# Designing a minibinder against the edge of SecB

An exposed β-strand poses an awkward chemical problem. Its backbone offers much the same hydrogen bonds all along its length, while its side chains mix greasy patches with charges, and a partner has to accommodate both. Here the strand belongs to SecB, the protein-export chaperone of Eubacterium limosum, and the partner is a 69-residue minibinder.

Target sequence: MDGFEFTSPFQLIGTSVKELNIQNDFNRLIFDAETEKVFDLNYKITDIKSINDNVLQGKMNLYLVIELKRDAGSFNFSLVLEGCFVIGADQKDAFEQMLTINGASTLYSIARTIVLSVCGVSVSGDQIILPMINFVKVAHERVAEKVHKKKK

Starting binder: DLFSFHFRIRYRARAGKIELLGFELRLNGKPRRVFAFPVRRDDRLFFRFFFYDDDDEYFLFLFPLDLDQ

Co-folded model of the target and the binder:
């Protein structure tokens, strides 16, 4: 049988929660109350370098802030998550795009799990479930469109 | 320069009513002028984000508004 590759050439080799802050000042959570909500997602590639002739390494940070505010109190969450990824040097041209799409998706999935775990012991209706995000659309439609238009 | 992405949205919600208070998008540190309006798909609320260039509308993404159950 001829082999096939079922693992990605792009691999996560490590993650680190660099910062995690939670301030839950709700004494009474009131369902159907007017709530002011903030979702703040920031991610960036922080470093790309050759480890050796065959392997590239890239690092990314993901920053997430969630705020819920009501008259009766607030919930505040912040996270800084670092990921380290590698790829074969023969795929150098694709690496930055893979970090932007696959790397971001990977770190965001971890962040979603952290948020769910930290807040998942709440009573029914108080869970915070972050949206799934299509990082392909974010990177592809935005970056390609802007590069084409911004070279003027 | 290496790629960076920043999206922030602030809104107010009560009983299925949504008020967008503000949003910001930055790519590679540069702010982008984008527009948003609410849409309903499959009984869920979203903001559809887009921008105009030479009077043409360009779609960016949908942001779901139900961050909690």

All structures and outcomes here are computed, and none has been tested by experiment.

At the start, binder residues 3 to 13 run antiparallel to target residues Thr35 to Ile45, and the binder's last strand and tail lie near target Pro131. Each round makes its changes in the parent, the best design so far, and is judged against it.

## Round 1

With Arg10Lys + Leu21Phe + Tyr58Phe installed, the binder is predicted to be inferior to the parent. Binder Arg10 and Leu21, on neighbouring strands, both touch target Glu36, the arginine through a salt bridge. The variant docks differently, with Lys10 bridging to target Glu34 and Phe21 following it there. Position 58 stays marginal. Keeping the charge is evidently not enough to keep the arrangement.

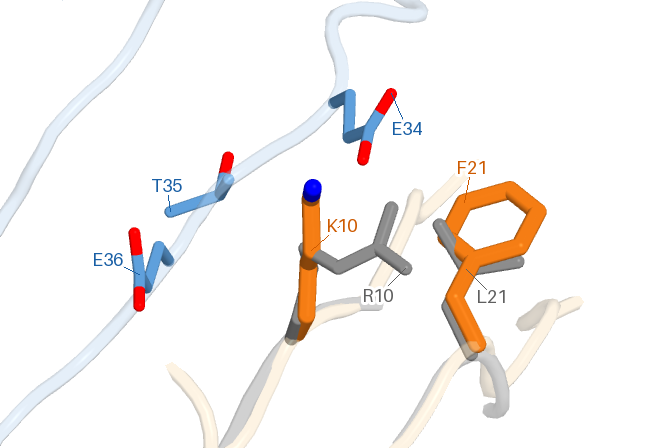
Arg10Lys and Leu21Phe near target Glu34 and Glu36, with the parent laid onto the new pose, old side chains gray, new ones orange and target residues blue. Each close-up shows one of several predicted models, with close polar atoms joined by dashes; only those that persist from model to model count as bonds in the text.

## Round 2

Bearing Arg10Pro + Leu60Thr + Phe63Leu, the binder is expected to bind far less strongly. No reliable pose emerges. Proline is the likeliest cause, since it lacks an amide hydrogen and distorts the pairing strand. Shrinking binder Phe63, which rests on target Phe39 and Pro131, may add to the damage.

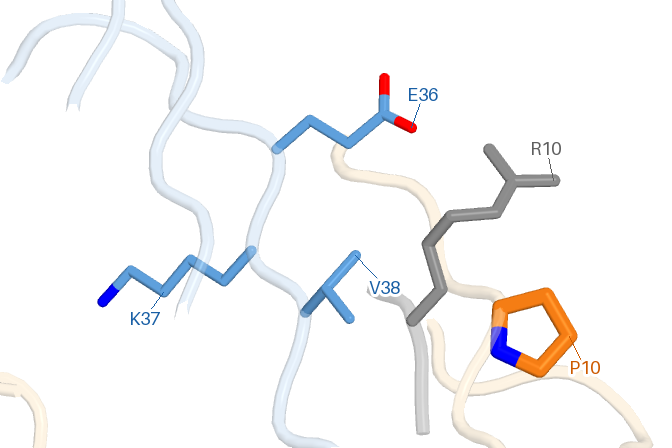
Arg10Pro near target Glu36, Lys37 and Val38, with the variant laid onto the parent's pose.

## Round 3

As long as Leu2Ile + Phe3Pro + Arg8Gln is included, the binder should underperform the parent in the model. Binder Leu2 spans target Ile45 to Ile48, whereas Ile2 reaches only Ile45. Pro3 gives up the backbone bond to that residue and the packing on target Tyr43 and Thr100. Gln8 reduces a salt bridge with target Asp40 to a neutral hydrogen bond. Any of these losses could matter.

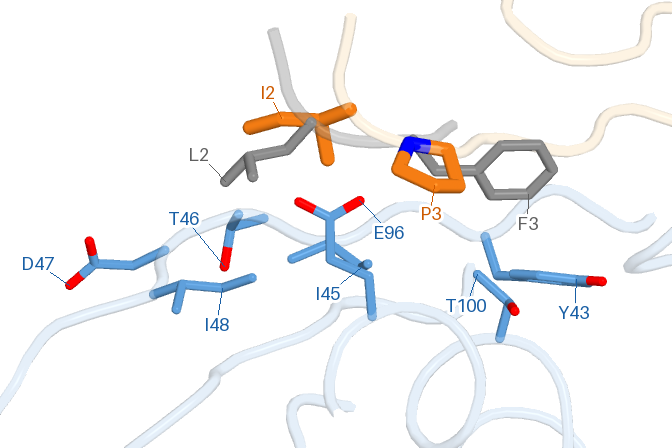
Phe3Pro and Leu2Ile beside target Tyr43, Ile45 to Ile48 and Thr100.

## Round 4

Our model estimates that Leu2Tyr + Ile9Met + Leu45Gln boosts binding, so this variant becomes the parent. Binder Tyr2 covers the same target stretch, Ile45 to Ile48, with a broader ring. Met9 keeps its backbone pairing with target Phe39 but no longer packs on it, and Gln45 makes no lasting contact.

The pose shifts: binder Phe3 gains a backbone hydrogen bond to target Glu96 and Phe5 reaches target Leu41, while Arg10 lets go of target Glu36. Better seating of the N-terminal end is a plausible explanation, though no single change can take the credit.

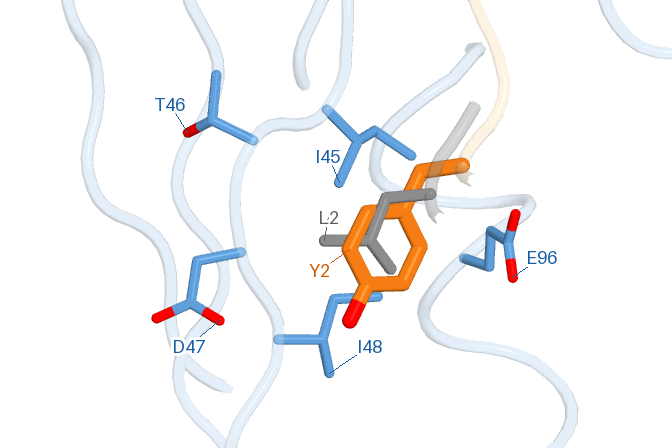
Leu2Tyr against target Ile45 to Ile48, with Glu96 also drawn.

## Round 5

With Phe3Met + Phe5Asn + Arg10Pro, the modelled complex seems far more loosely bound. Again no dependable pose is found. The variant removes both rings that lie on target Tyr43, and puts a polar group where binder Phe5 meets target Leu41 and Val138. Proline at 10 recurs from round 2 and might suffice by itself.

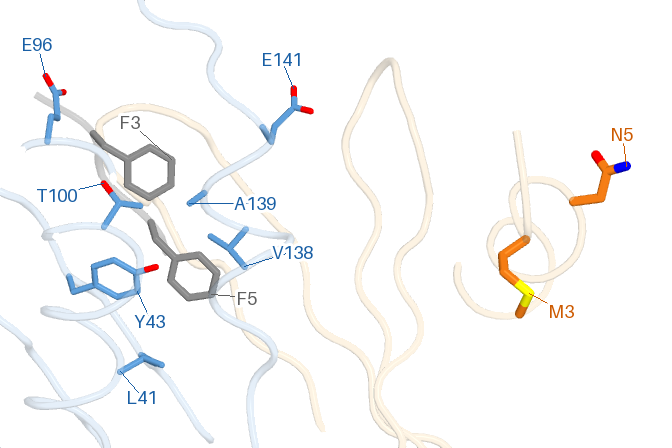
Phe3Met and Phe5Asn near target Leu41, Tyr43, Thr100 and Val138, with the variant laid onto the parent's pose.

## Round 6

With Phe3Leu + Leu21Ile + Asn28Asp installed, the binder is predicted to be about equivalent, and the parent stays. Binder Leu3 still packs on target Thr100 but loses Tyr43 and its backbone bonds. Ile21 stays on target Glu36, and Asp28, in a loop, gains a salt bridge to target Arg142. The gains may simply offset the losses.

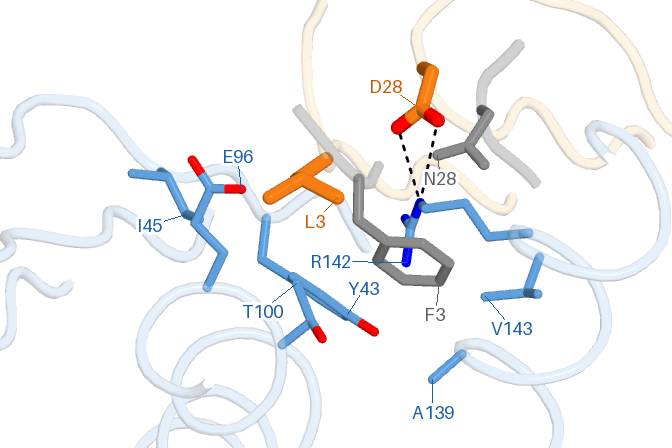
Phe3Leu and Asn28Asp near target Tyr43, Thr100 and Arg142.

## Round 7

Bearing Arg10Lys + Lys30Arg + Phe59Leu, the binder is computed to bind less strongly. Binder Arg30 finds a salt bridge with target Glu141, but in a different pose, where Lys10 only grazes the target and Leu59 loses the faint contact with target Lys137. Both Lys10 variants dock differently, hinting that arginine helps set the pose even when it touches little.

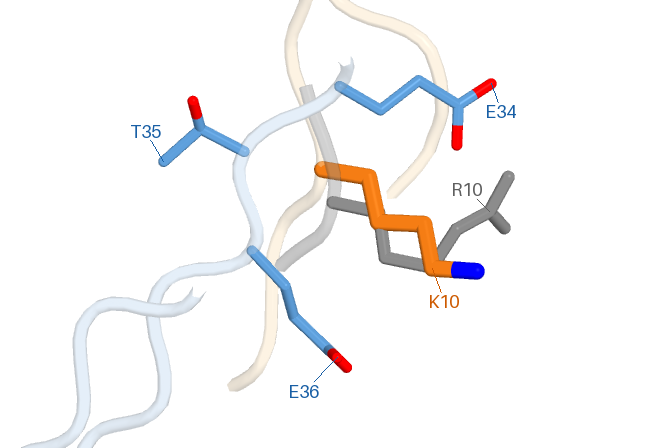
Arg10Lys near target Glu34 to Glu36, with the parent laid onto the new pose.

## Round 8

As long as Ala13Val + Leu27Ile + Leu67Asp is included, predicted binding tracks the parent closely, and nothing is carried forward. Binder Val13 keeps the backbone bond to target Thr35 and adds packing on target Lys37. Ile27 stays off the interface, and the tail residue merely trades a brush with target Ile129 for one with Lys37. Binder Phe5 loses target Leu41, perhaps cancelling the gain.

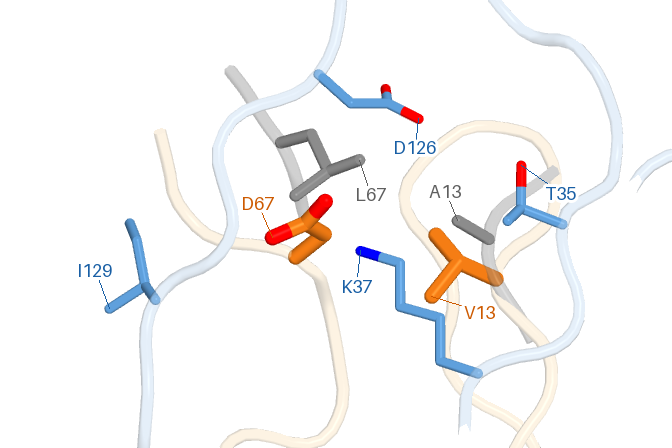
Ala13Val and Leu67Asp near target Thr35, Lys37 and Ile129.

## Round 9

Our model estimates that His6Asn + Leu27Asn + Phe51Tyr diminishes binding. Binder His6 hydrogen-bonds to target Asp40 and packs on Asn42, and the shorter asparagine keeps neither interaction. Asn27 bonds to target Glu141 and Tyr51 skims it, but the shifted pose costs binder Phe3 its bond to target Glu96. The new polar contacts seem a poor exchange.

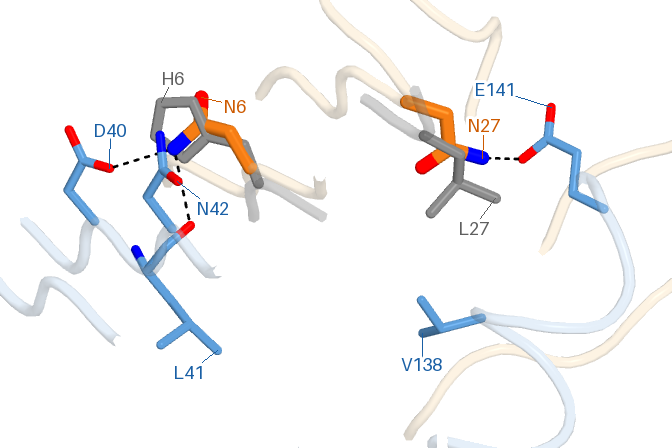
His6Asn and Leu27Asn near target Asp40, Asn42 and Glu141.

## Round 10

With Phe5Ala + Ala13Phe + Leu60Met, the modelled complex seems more loosely bound. Binder Ala5 still pairs with target Tyr43 but cannot reach Leu41 or Val138, probably leaving a hydrophobic patch uncovered. Phe13 adds bulk without new packing, and Met60 loses an already faint contact.

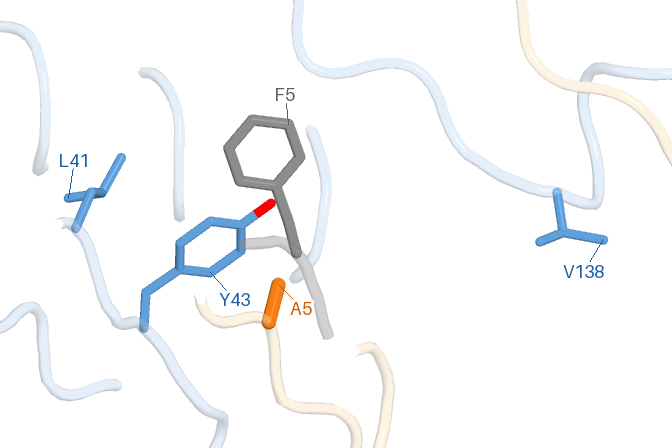
Phe5Ala beside target Leu41, Tyr43 and Val138.

## Round 11

With Ala13Val + Asp56Arg + Asp66Asn installed, the binder is predicted to be superior, and it becomes the parent. Binder Val13, a good strand former, again packs on target Lys37, and Phe59 now rests on target Asn134. Neither Arg56 nor Asn66 touches the target steadily, so any effect of removing these acids is presumably indirect. Val13 came without a net gain in round 8, so it cannot be credited alone.

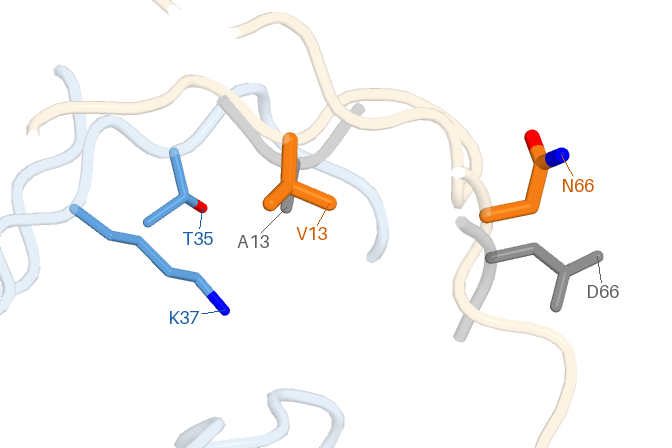
Ala13Val and Asp66Asn, with target Thr35 and Lys37.

## Round 12

Bearing Met9Val + Phe23Leu + Glu57Arg, the binder is expected to bind less strongly. Binder Val9 adds packing on target Phe39, and the other two positions stay away from the target. However, the binder's last strand loses its hold on target Pro131 and Asn134, including the backbone bond from Leu60. That distant loss may outweigh the local gain.

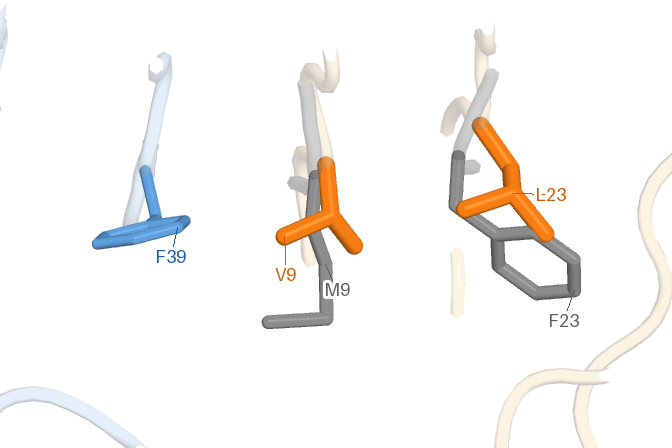
Met9Val and Phe23Leu, with target Phe39.

## Round 13

As long as Met9Val + Ala15Arg + Leu62Phe is included, the binder is predicted to trail the parent. Binder Arg15 gains a salt bridge to target Asp32 and Phe62 reaches target Phe39, with which Val9 still pairs. Yet the pose shifts, and binder Phe59 and Leu60 again release target Asn134. Val9 is common to both rounds, suggesting that methionine better supports this second contact area.

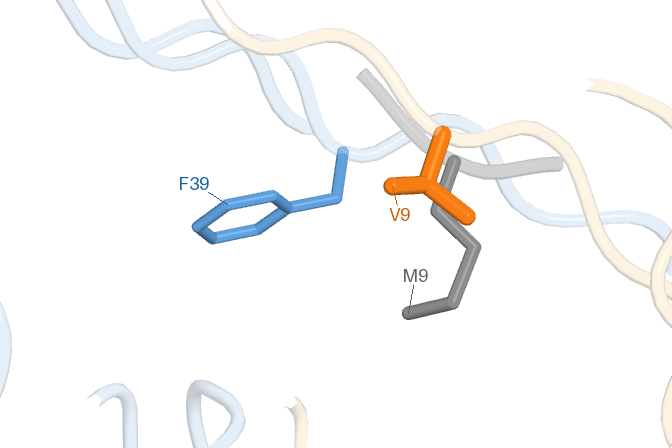
Met9Val beside target Phe39.

## Round 14

Our model estimates that Leu27Ile + Phe51Leu + Phe59Tyr weakens binding. Binder Tyr59 leaves target Asn134 and only skims Lys137 and Glu141, while Leu60 and Phe61 lose their holds as the pose shifts. Ile27 picks up target Glu141, apparently too little to compensate. Position 51 makes no steady contact before or after, so it could act through the binder's fold.

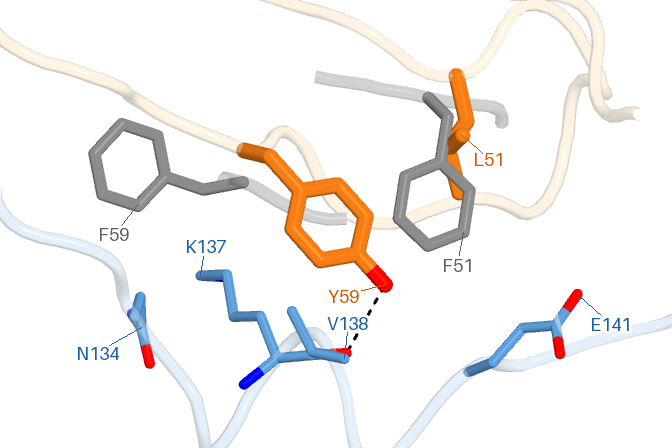
Phe59Tyr and Phe51Leu near target Asn134, Lys137 and Glu141.

## Round 15

With Phe7Met + Arg12Gln + Phe63Met, the complex seems more loosely bound in the model. Binder Met7 keeps its contacts with target Phe39 and Leu41, though without a flat ring. Gln12 turns the salt bridge with target Glu34 into a hydrogen bond, and both Met63 and Leu67 come off target Ile129. Lost charge pairing and lost packing may both contribute.

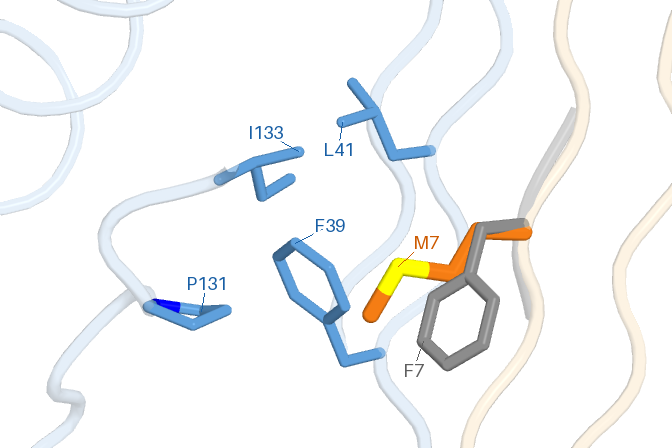
Phe7Met near target Phe39, Leu41, Pro131 and Ile133.

## Round 16

With Phe5Met + Phe7Trp + Arg8Ile installed, the binder is predicted to be far inferior. The strand slips by two residues: binder position 5 pairs with target Leu41 instead of Tyr43, and position 7 with Phe39 instead of Leu41. Ile8 cannot form the salt bridge to target Asp40, and Tyr2 is pulled off target Ile48. The original side chains apparently select the register, which backbone bonds alone cannot do.

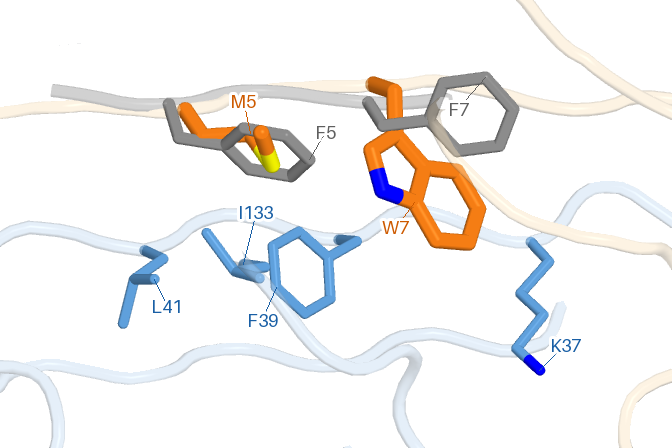
Phe5Met and Phe7Trp near target Lys37, Phe39 and Leu41, with the parent laid onto the new pose.

## Round 17

Bearing Arg8Gln + Val13Ala + Asp53Gln, the binder is computed to bind less strongly. As in round 3, binder Gln8 meets target Asp40 without a charge. Ala13 surrenders the packing on target Lys37, and position 53 stays clear of the target. Contact with target Ile129 also disappears, so several small losses probably add up.

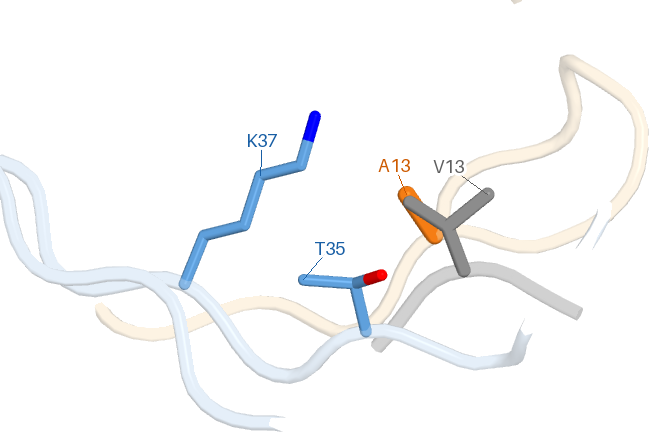
Val13Ala beside target Thr35 and Lys37.

## Round 18

As long as Phe3Met + Val13Tyr + Phe51Ser is included, predicted binding falls far below the parent's. Binder Met3 pairs with target Tyr43 instead of Ile45, another slip in register, and Tyr2 leaves its patch. Tyr13 loses target Thr35 and Lys37. Ser51 touches nothing on the target, but replacing a large ring with serine may loosen the binder's fold.

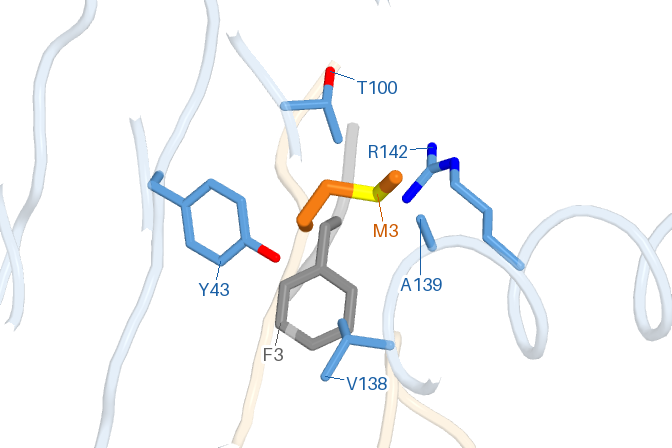
Phe3Met near target Tyr43, Thr100 and Arg142, with the parent laid onto the new pose.

## Round 19

Our model estimates that Arg8Lys + Asp54Trp + Gln69Glu greatly diminishes binding. Binder Lys8 lies against target Val38 and Asp40 but forms no salt bridge, perhaps because it lacks arginine's broad guanidinium group. Trp54 and Glu69 make no lasting contact, and packing on target Ile129 and Asn134 is lost. These contacts do not fully explain so large a drop.

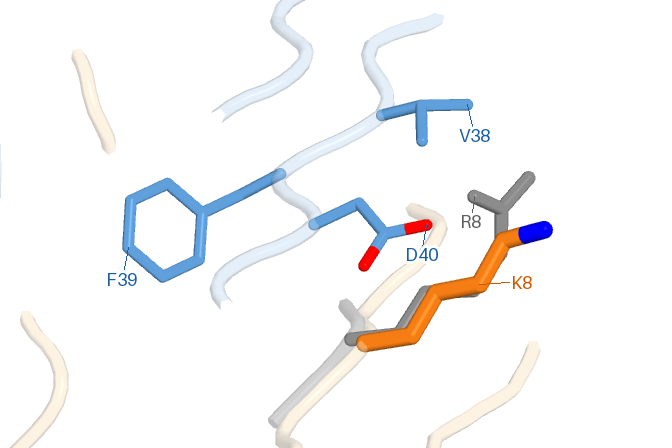
Arg8Lys beside target Val38, Phe39 and Asp40.

## What this target wants

The best design is the round 11 variant, which carries Leu2Tyr + Ile9Met + Ala13Val + Leu45Gln + Asp56Arg + Asp66Asn and is predicted to bind far better than the start, with a confidently modelled interface.

Final binder: DYFSFHFRMRYRVRAGKIELLGFELRLNGKPRRVFAFPVRRDDRQFFRFFFYDDDREYFLFLFPLNLDQ

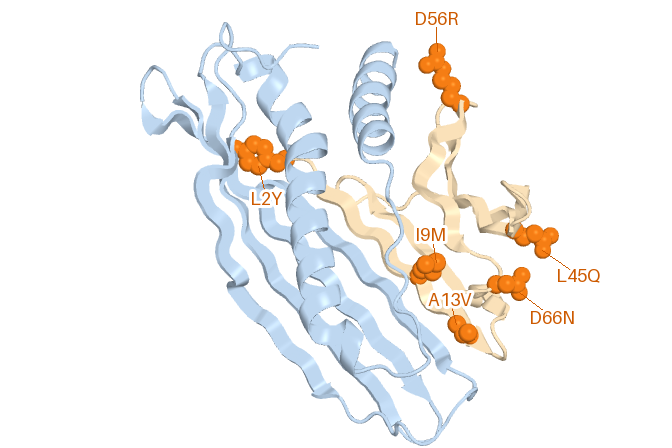
The final complex, with the target pale blue, the binder pale orange and side chains that differ from the start as orange spheres.

The predictions favor an unbroken binder strand paired in register with target Thr35 to Ile45. Its N-terminal end does best with aromatic side chains: Tyr2 over target Ile45 to Ile48, Phe3 and Phe5 around target Tyr43, and Phe7 on target Phe39. Leucine is tolerated at position 3 in one combination.

For the target's acids, the predictions favor binder His6 and Arg8 at Asp40, and Arg12 at Glu34. Every variant that replaces Arg8 loses that salt bridge and fares worse. Arg10 and Met9 appear worth keeping, as does a compact valine at 13 against target Lys37. A second, mostly hydrophobic patch, binder Phe59 to Leu67, should stay on target Ile129 to Asn134.

Because changes always come in groups, these preferences are inferences. They argue against proline in the pairing strand, lysine in place of binder Arg8 or Arg10, and small or polar residues at position 5. They also discourage accepting a new peripheral salt bridge at the cost of the established pose.